# A nanobody against a bacterial phosphotyrosine protein phosphatase I domain-containing protein

Target sequence: MNLMLNGLTNSKDTFSIQSRWFSQGGYFPPFLIFMNALFICSRNQWRSPTAETVFRRYPNVQARSAGTSPNARHTVSINDIAWADKIFVMEQKHKSRLQAQFPRALQYKEMIVLDIPDDYRYMDEELIEILKESVEPYLSR

Starting nanobody, numbered sequentially: QVQLVETGGGLVQPGGSLRLSCTASGFTGDIDIATWYRQAPGKQRELVAVILTGEGITNYTDSVRGRFTISRDNTKNMVYLQMNSLKPEDTAVYYCNVNLSPSWGQGTQVTVSS

Computed backbone of the complex, before any changes:
Amino acid sequence: MNLMLNGLTNSKDTFSIQSRWFSQGGYFPPFLIFMNALFICSRNQWRSPTAETVFRRYPNVQARSAGTSPNARHTVSINDIAWADKIFVMEQKHKSRLQAQFPRALQYKEMIVLDIPDDYRYMDEELIEILKESVEPYLSR
Amino acid sequence: QVQLVETGGGLVQPGGSLRLSCTASGFTGDIDIATWYRQAPGKQRELVAVILTGEGITNYTDSVRGRFTISRDNTKNMVYLQMNSLKPEDTAVYYCNVNLSPSWGQGTQVTVSS
């Protein structure tokens, strides 16, 4: 429970954190407001659009999806890679395809392989639950 | 550690031009990719432009294509954004990044207003 929501206590702790940042000549970096999550499968038809739909509803998360295939609904581009803070791929083969296409850009980008097989249609209830369990640990900060 | 300093922002009338500069310091090794982002009040961070420095390949978000040009001085750790035909919707704080690093500068304010 947030102590600020329960009353007048704890404003000193919030003030102290902000004062330290200003004292260090700092500012809030823009990525502290939102995490840009990119979800990848082959054709961008079932798994990755489901992930996009699910996680765009999360506070402080922006979600996009793309496919590795040139015939995907939205084929992944360098703009998607540069936009993303974290990249979630459904299978190891998707990671390998991205690394072959964007080798130098991806050396500094966190990529997570979810190991979710191509067994689900868009917004399948089991898929949604697997995605939440697999992805949520990586969405903090 | 990597430090990024953005300069060149300011107040300009619609149709005007600005050139933004990004100085990267505390950096060892080569810049493989450089980017510009922007964030307007109440809006989410938007990618503006990207350059893959080895290949010299550039790309842009659709709203700036043909008006903005990202470039890099190969002899310096400098990245630029030439902004032409500026519109009020280009008003934002602009941030650069190198190698998709978690390090960020303070950004530079661009305001396009009559």

All structures and binding effects here are model predictions, and experiments might show something different.

## The binder loops around target I78 and A82

Binding by the T35D+L52K candidate was predicted to trail far behind the starting design, the first running best. In the binder, T35 of CDR1 had grazed target A82, and L52 of CDR2 had rested against target I78. With both charged, no reliable pose emerged. Charges may suit these nonpolar partners poorly, though either change could have been responsible.

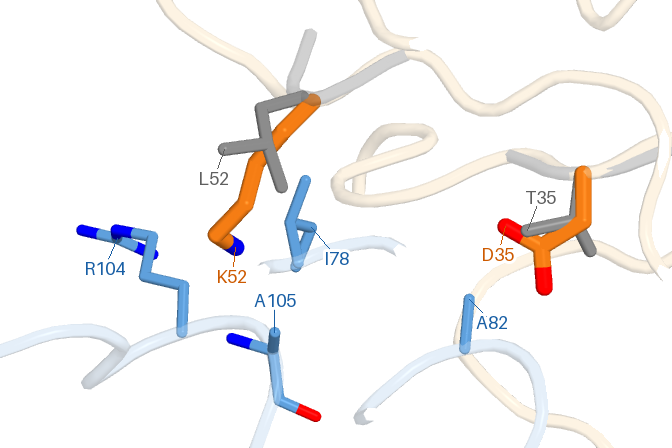
T35D+L52K overlaid on the earlier pose near target I78, A82, R104 and A105, with old side chains gray, new ones orange and target residues blue. Each close-up shows one of several predicted models, with close polar atoms joined by dashes; the discussion ignores those that don't recur across predictions.

S101L+P102S, in CDR3, seemed to hurt predicted binding badly. Neither original residue had touched the target consistently, so the contacts do not explain why the pose became uncertain.

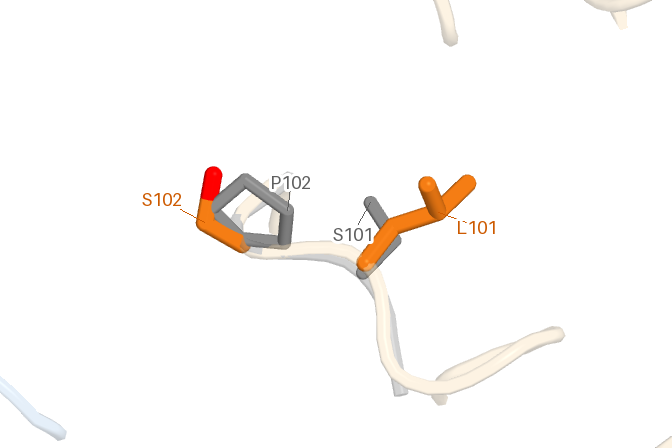
S101L+P102S overlaid on the earlier pose, with no target residue close enough to draw.

With L100W, the binder was expected to rank far below the running best. The CDR3 leucine had lain against target A82 and K109, whereas the tryptophan candidate could not be placed with confidence. Its double ring may have been too bulky for that space.

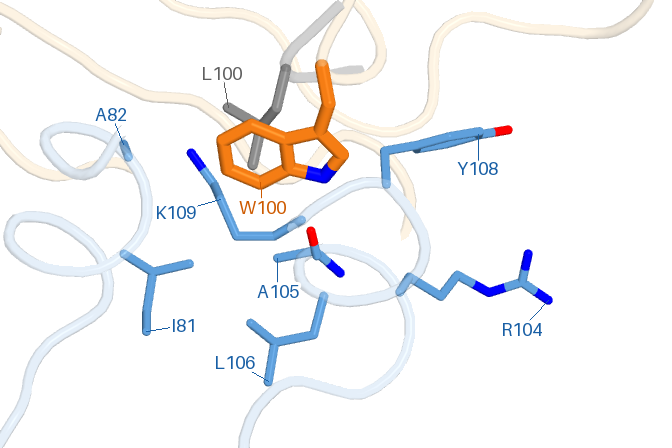
L100W overlaid on the earlier pose, among target I81, A82, A105, Y108 and K109.

Modelled binding by the T35R candidate fell far short of the running best. A small threonine that just reached target A82 became a long, charged side chain, and no dependable pose remained. I suspect there was little room for it.

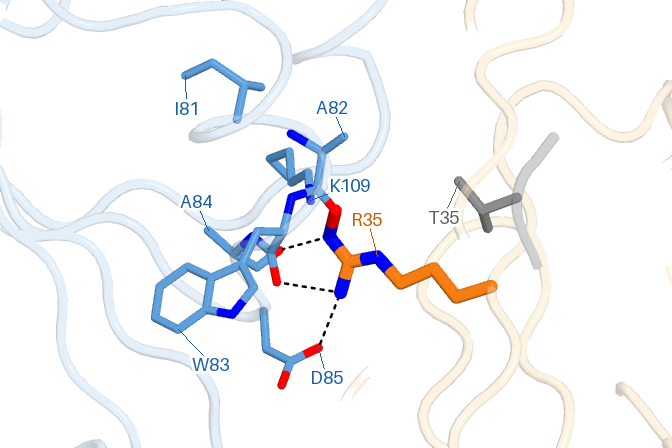
T35R with target I81, A82, W83, D85 and K109.

P102G appeared to damage predicted binding severely, leaving the pose unresolved. The binder's proline had no lasting target contact, so any role was probably indirect, perhaps holding CDR3 in shape, which flexible glycine would do poorly.

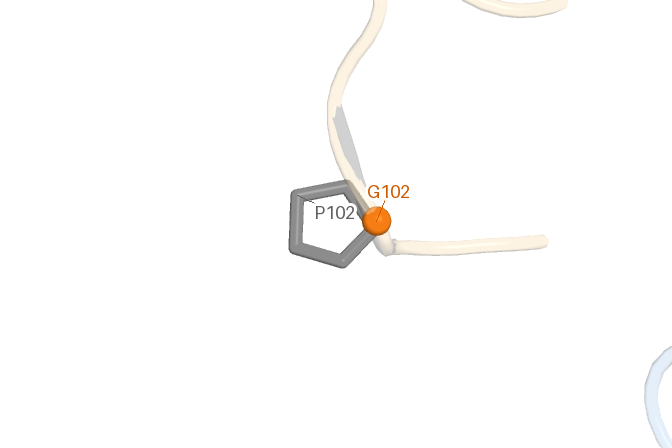
P102G overlaid on the earlier pose, with no target residue within drawing range.

## CDR contacts along target R104 to K109

With I33V+N99M, the model placed the binder far below the running best. Binder I33 in CDR1 had brushed target I78 and A105, while N99 in CDR3 had leaned on target Y108. The candidate had no trustworthy pose, and this comparison could not separate the trimmed isoleucine from the lost amide.

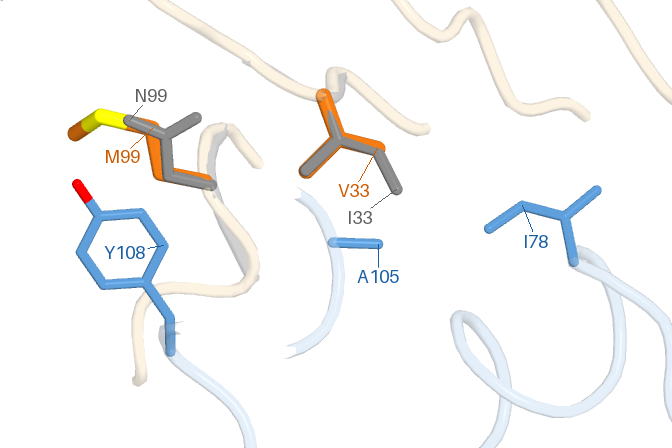
I33V+N99M overlaid on the earlier pose, beside target I78, A105 and Y108.

Predicted binding by the L100F candidate surpassed that of the running best, and the change was carried forward. Phenylalanine kept leucine's contacts with target A82 and K109 and also reached I81, A105 and Y108. A single flat ring seemed to fill this largely nonpolar pocket better than leucine, without tryptophan's bulk. The gain came despite a lost hydrogen bond between binder N59 and target N79.

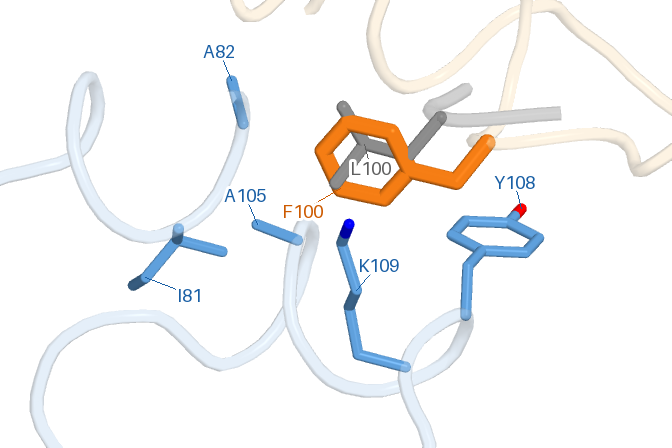
L100F with target I81, A82, A105, Y108 and K109.

I33V+G54K seemed to help predicted binding greatly, and both changes joined L100F in the running best. Binder I33 had by then been pressing against target A105, whereas valine only skimmed Y108. In CDR2, glycine's glancing contact with target R104 gave way to lysine lying against it, presumably through its hydrocarbon stem, since both are positively charged. Binder N99 also gained a hydrogen bond to Y108. Neither change could be credited alone, but the presence of I33V here cast suspicion on N99M in the earlier pair.

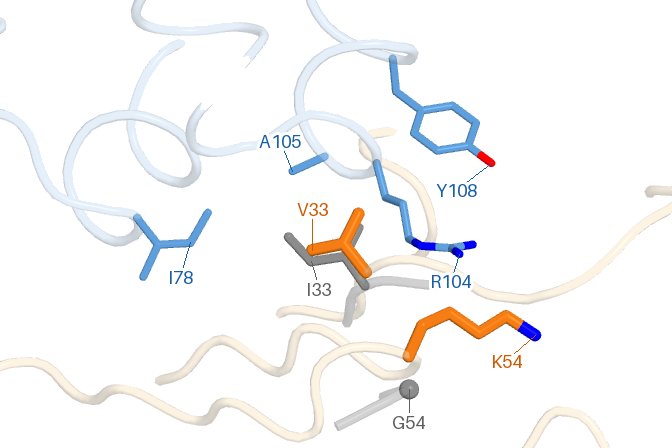
I33V+G54K with target I78, R104, A105 and Y108.

With K54R+F100R, the binder was expected to fall far below the running best. Binder K54 had met target R104 and F100 had filled the pocket, but the two arginines gave no credible pose. Burying a charge among target I81, A82 and A105 seemed the likelier problem, although neither change was tried alone.

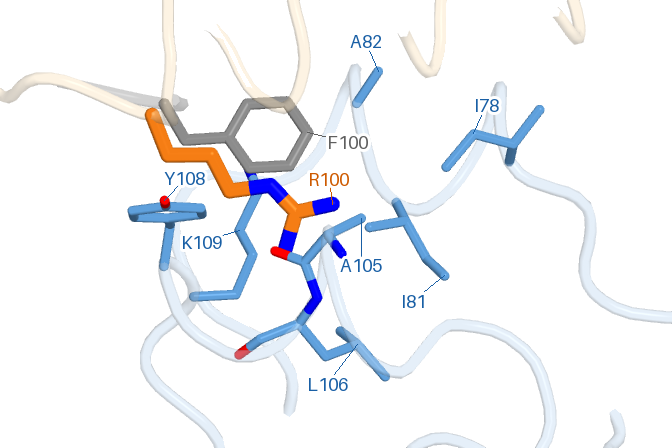
F100R overlaid on the earlier pose, among target I81, A82, A105, Y108 and K109.

Computed binding by the F100W candidate lagged far behind the running best. Tryptophan touched the same target residues as phenylalanine and added a hydrogen bond to the A105 backbone. However, the pose shifted: binder D32 lost both its packing and its hydrogen bond with target Y108, and N99 lost its hydrogen bond to that tyrosine. The larger ring apparently fitted only at its neighbours' expense, consistent with L100W.

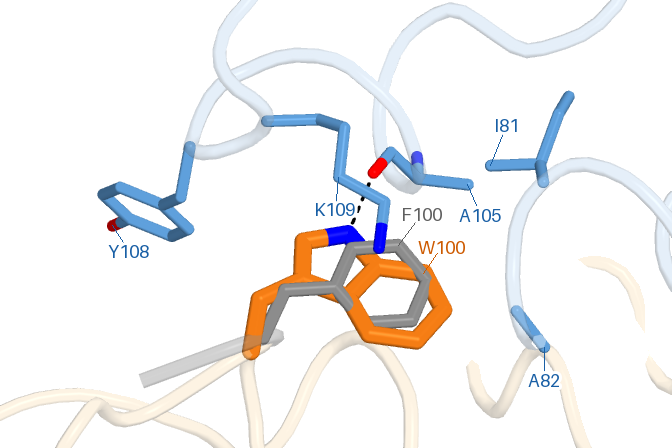
F100W with target I81, A82, A105, Y108 and K109.

## CDR2 and the contact with target Y108

I57K, in CDR2, appeared to weaken predicted binding, and the running best stood. Neither side chain made steady contact with the target, and binder R45 even gained a hydrogen bond to the backbone of target W83. The contacts leave this decline unexplained.

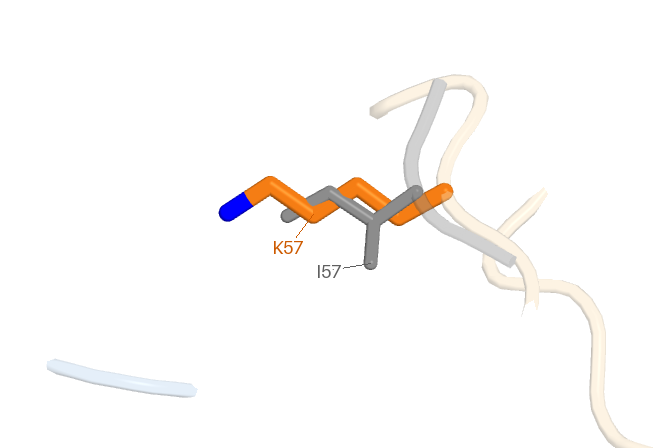
I57K, with no target residue near enough to draw.

With L52R, the binder was predicted to rank far beneath the running best. Leucine had made a hydrophobic contact with target I78, and arginine left the placement uncertain. Like the earlier candidate containing L52K, this suggested that I78 favors an uncharged, greasy partner.

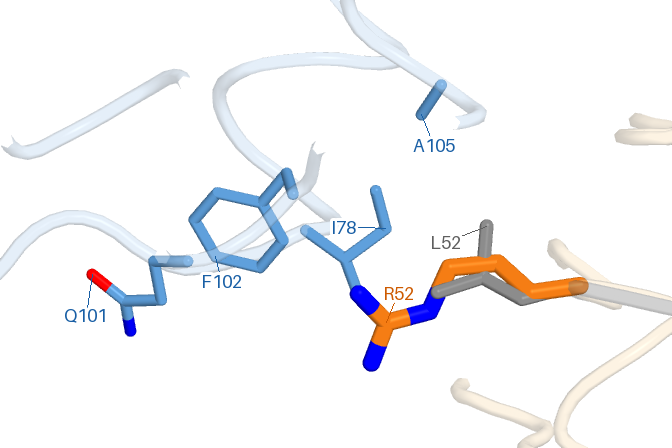
L52R overlaid on the earlier pose, near target I78, Q101, F102 and A105.

Modelled binding by the N99Y candidate was far poorer than that of the running best. Asparagine had both touched and hydrogen-bonded to target Y108. Tyrosine lay against R104 and Y108 without that bond, in a different pose. The ring probably could not be accommodated where the compact amide had been.

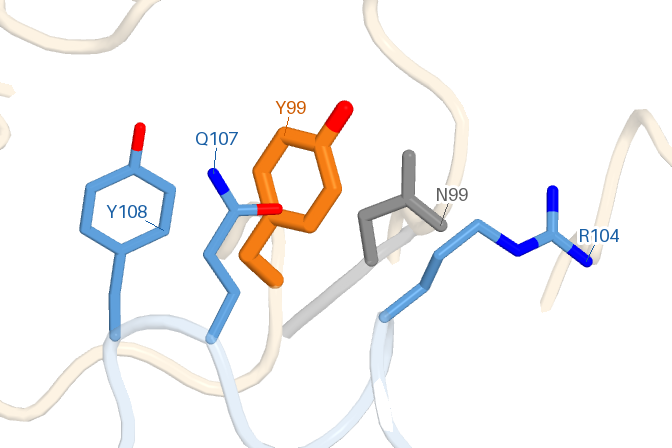
N99Y with target R104, Q107 and Y108.

V50A+N59L, both in CDR2, looked very harmful to predicted binding and yielded no convincing pose. Binder V50 had nestled against target I78 and A82, and N59 had regained its hydrogen bond to N79. Alanine would cover less of the helix and leucine cannot make that bond, so either loss might have mattered.

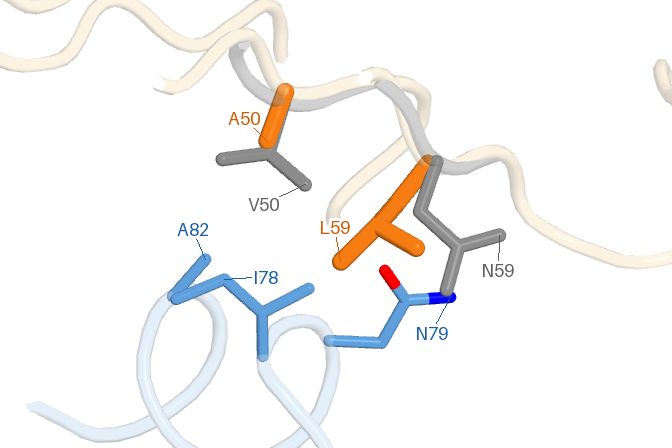
V50A+N59L overlaid on the earlier pose, beside target I78, N79 and A82.

With N99F, the model ranked the binder far below the running best and could not dock it reliably. Phenylalanine might be expected to stack with target Y108, but it adds bulk and cannot replace asparagine's hydrogen bond. As with tyrosine, an aromatic ring seemed a poor substitute.

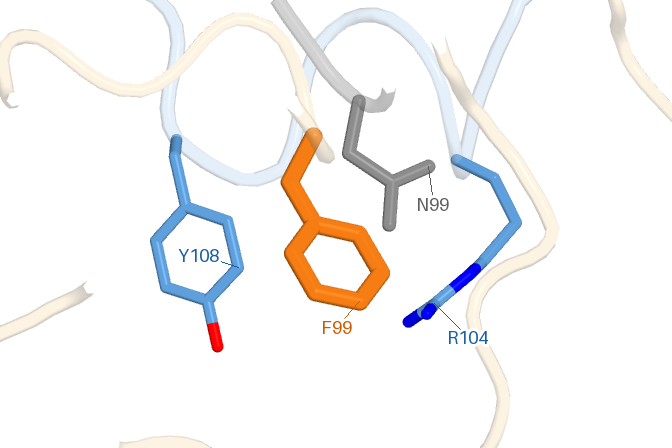
N99F with target R104 and Y108.

Predicted binding by the V50Q candidate fell far behind the running best, with no settled pose. Binder V50 had offered a compact nonpolar surface to target I78 and A82. Glutamine is longer and polar, and its amide may have lacked a partner there.

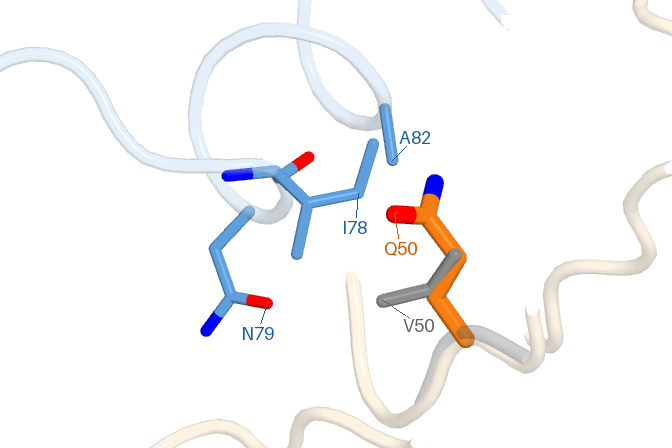
V50Q overlaid on the earlier pose, beside target I78, N79 and A82.

T35V+N99I seemed to reduce predicted binding sharply, and its pose was indeterminate. Valine kept the shape of binder T35, beside target A82, but removed the hydroxyl, while isoleucine removed the amide that had bonded to target Y108. The second change matched the pattern at position 99, though the first could also have contributed.

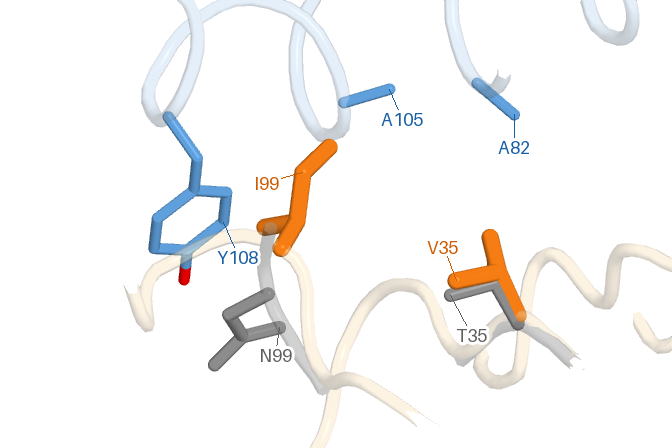
T35V+N99I overlaid on the earlier pose, near target A82, A105 and Y108.

## The interface as a whole

The best design overall carried I33V+G54K+L100F. It had a confidently modelled interface and was predicted to bind far better than the starting nanobody.

Final sequence: QVQLVETGGGLVQPGGSLRLSCTASGFTGDIDVATWYRQAPGKQRELVAVILTKEGITNYTDSVRGRFTISRDNTKNMVYLQMNSLKPEDTAVYYCNVNFSPSWGQGTQVTVSS

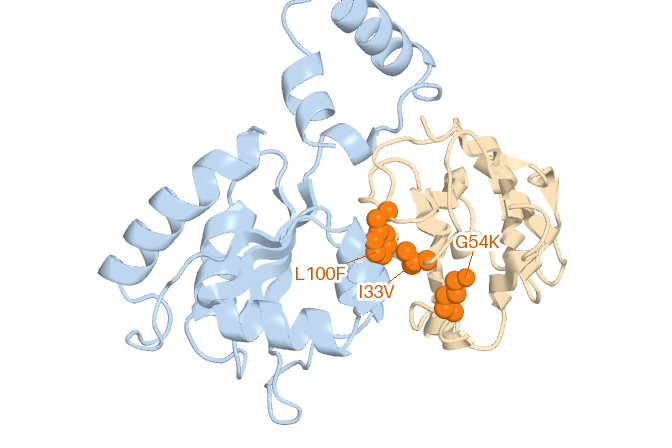
The final complex, with the target pale blue, the binder pale orange and side chains that differ from the start as orange spheres.

The predictions favor phenylalanine at binder position 100, in the pocket formed by target I81, A82, A105, Y108 and K109. Beside it, they favor the small polar N99 and D32 hydrogen-bonding to Y108. V33 and K54, the latter against target R104, were supported only as a pair. Along the other helix, modest nonpolar side chains at binder 50 and 52 cover target I78, while N59 bonds to N79.

The binder's framework, never varied, also carries much of the modelled interface. Y37 and Y60 hydrogen-bond to target A82 and N79, L47 rests against both, R45 forms a salt bridge with D85, and Y95 and W104 cover P29 and F31.

The predictions argue against tryptophan at 100, large or hydrophobic replacements at 99, glutamine at 50, and arginine at 35 or 52. They also favor keeping P102 and I57, even though neither steadily touches the target.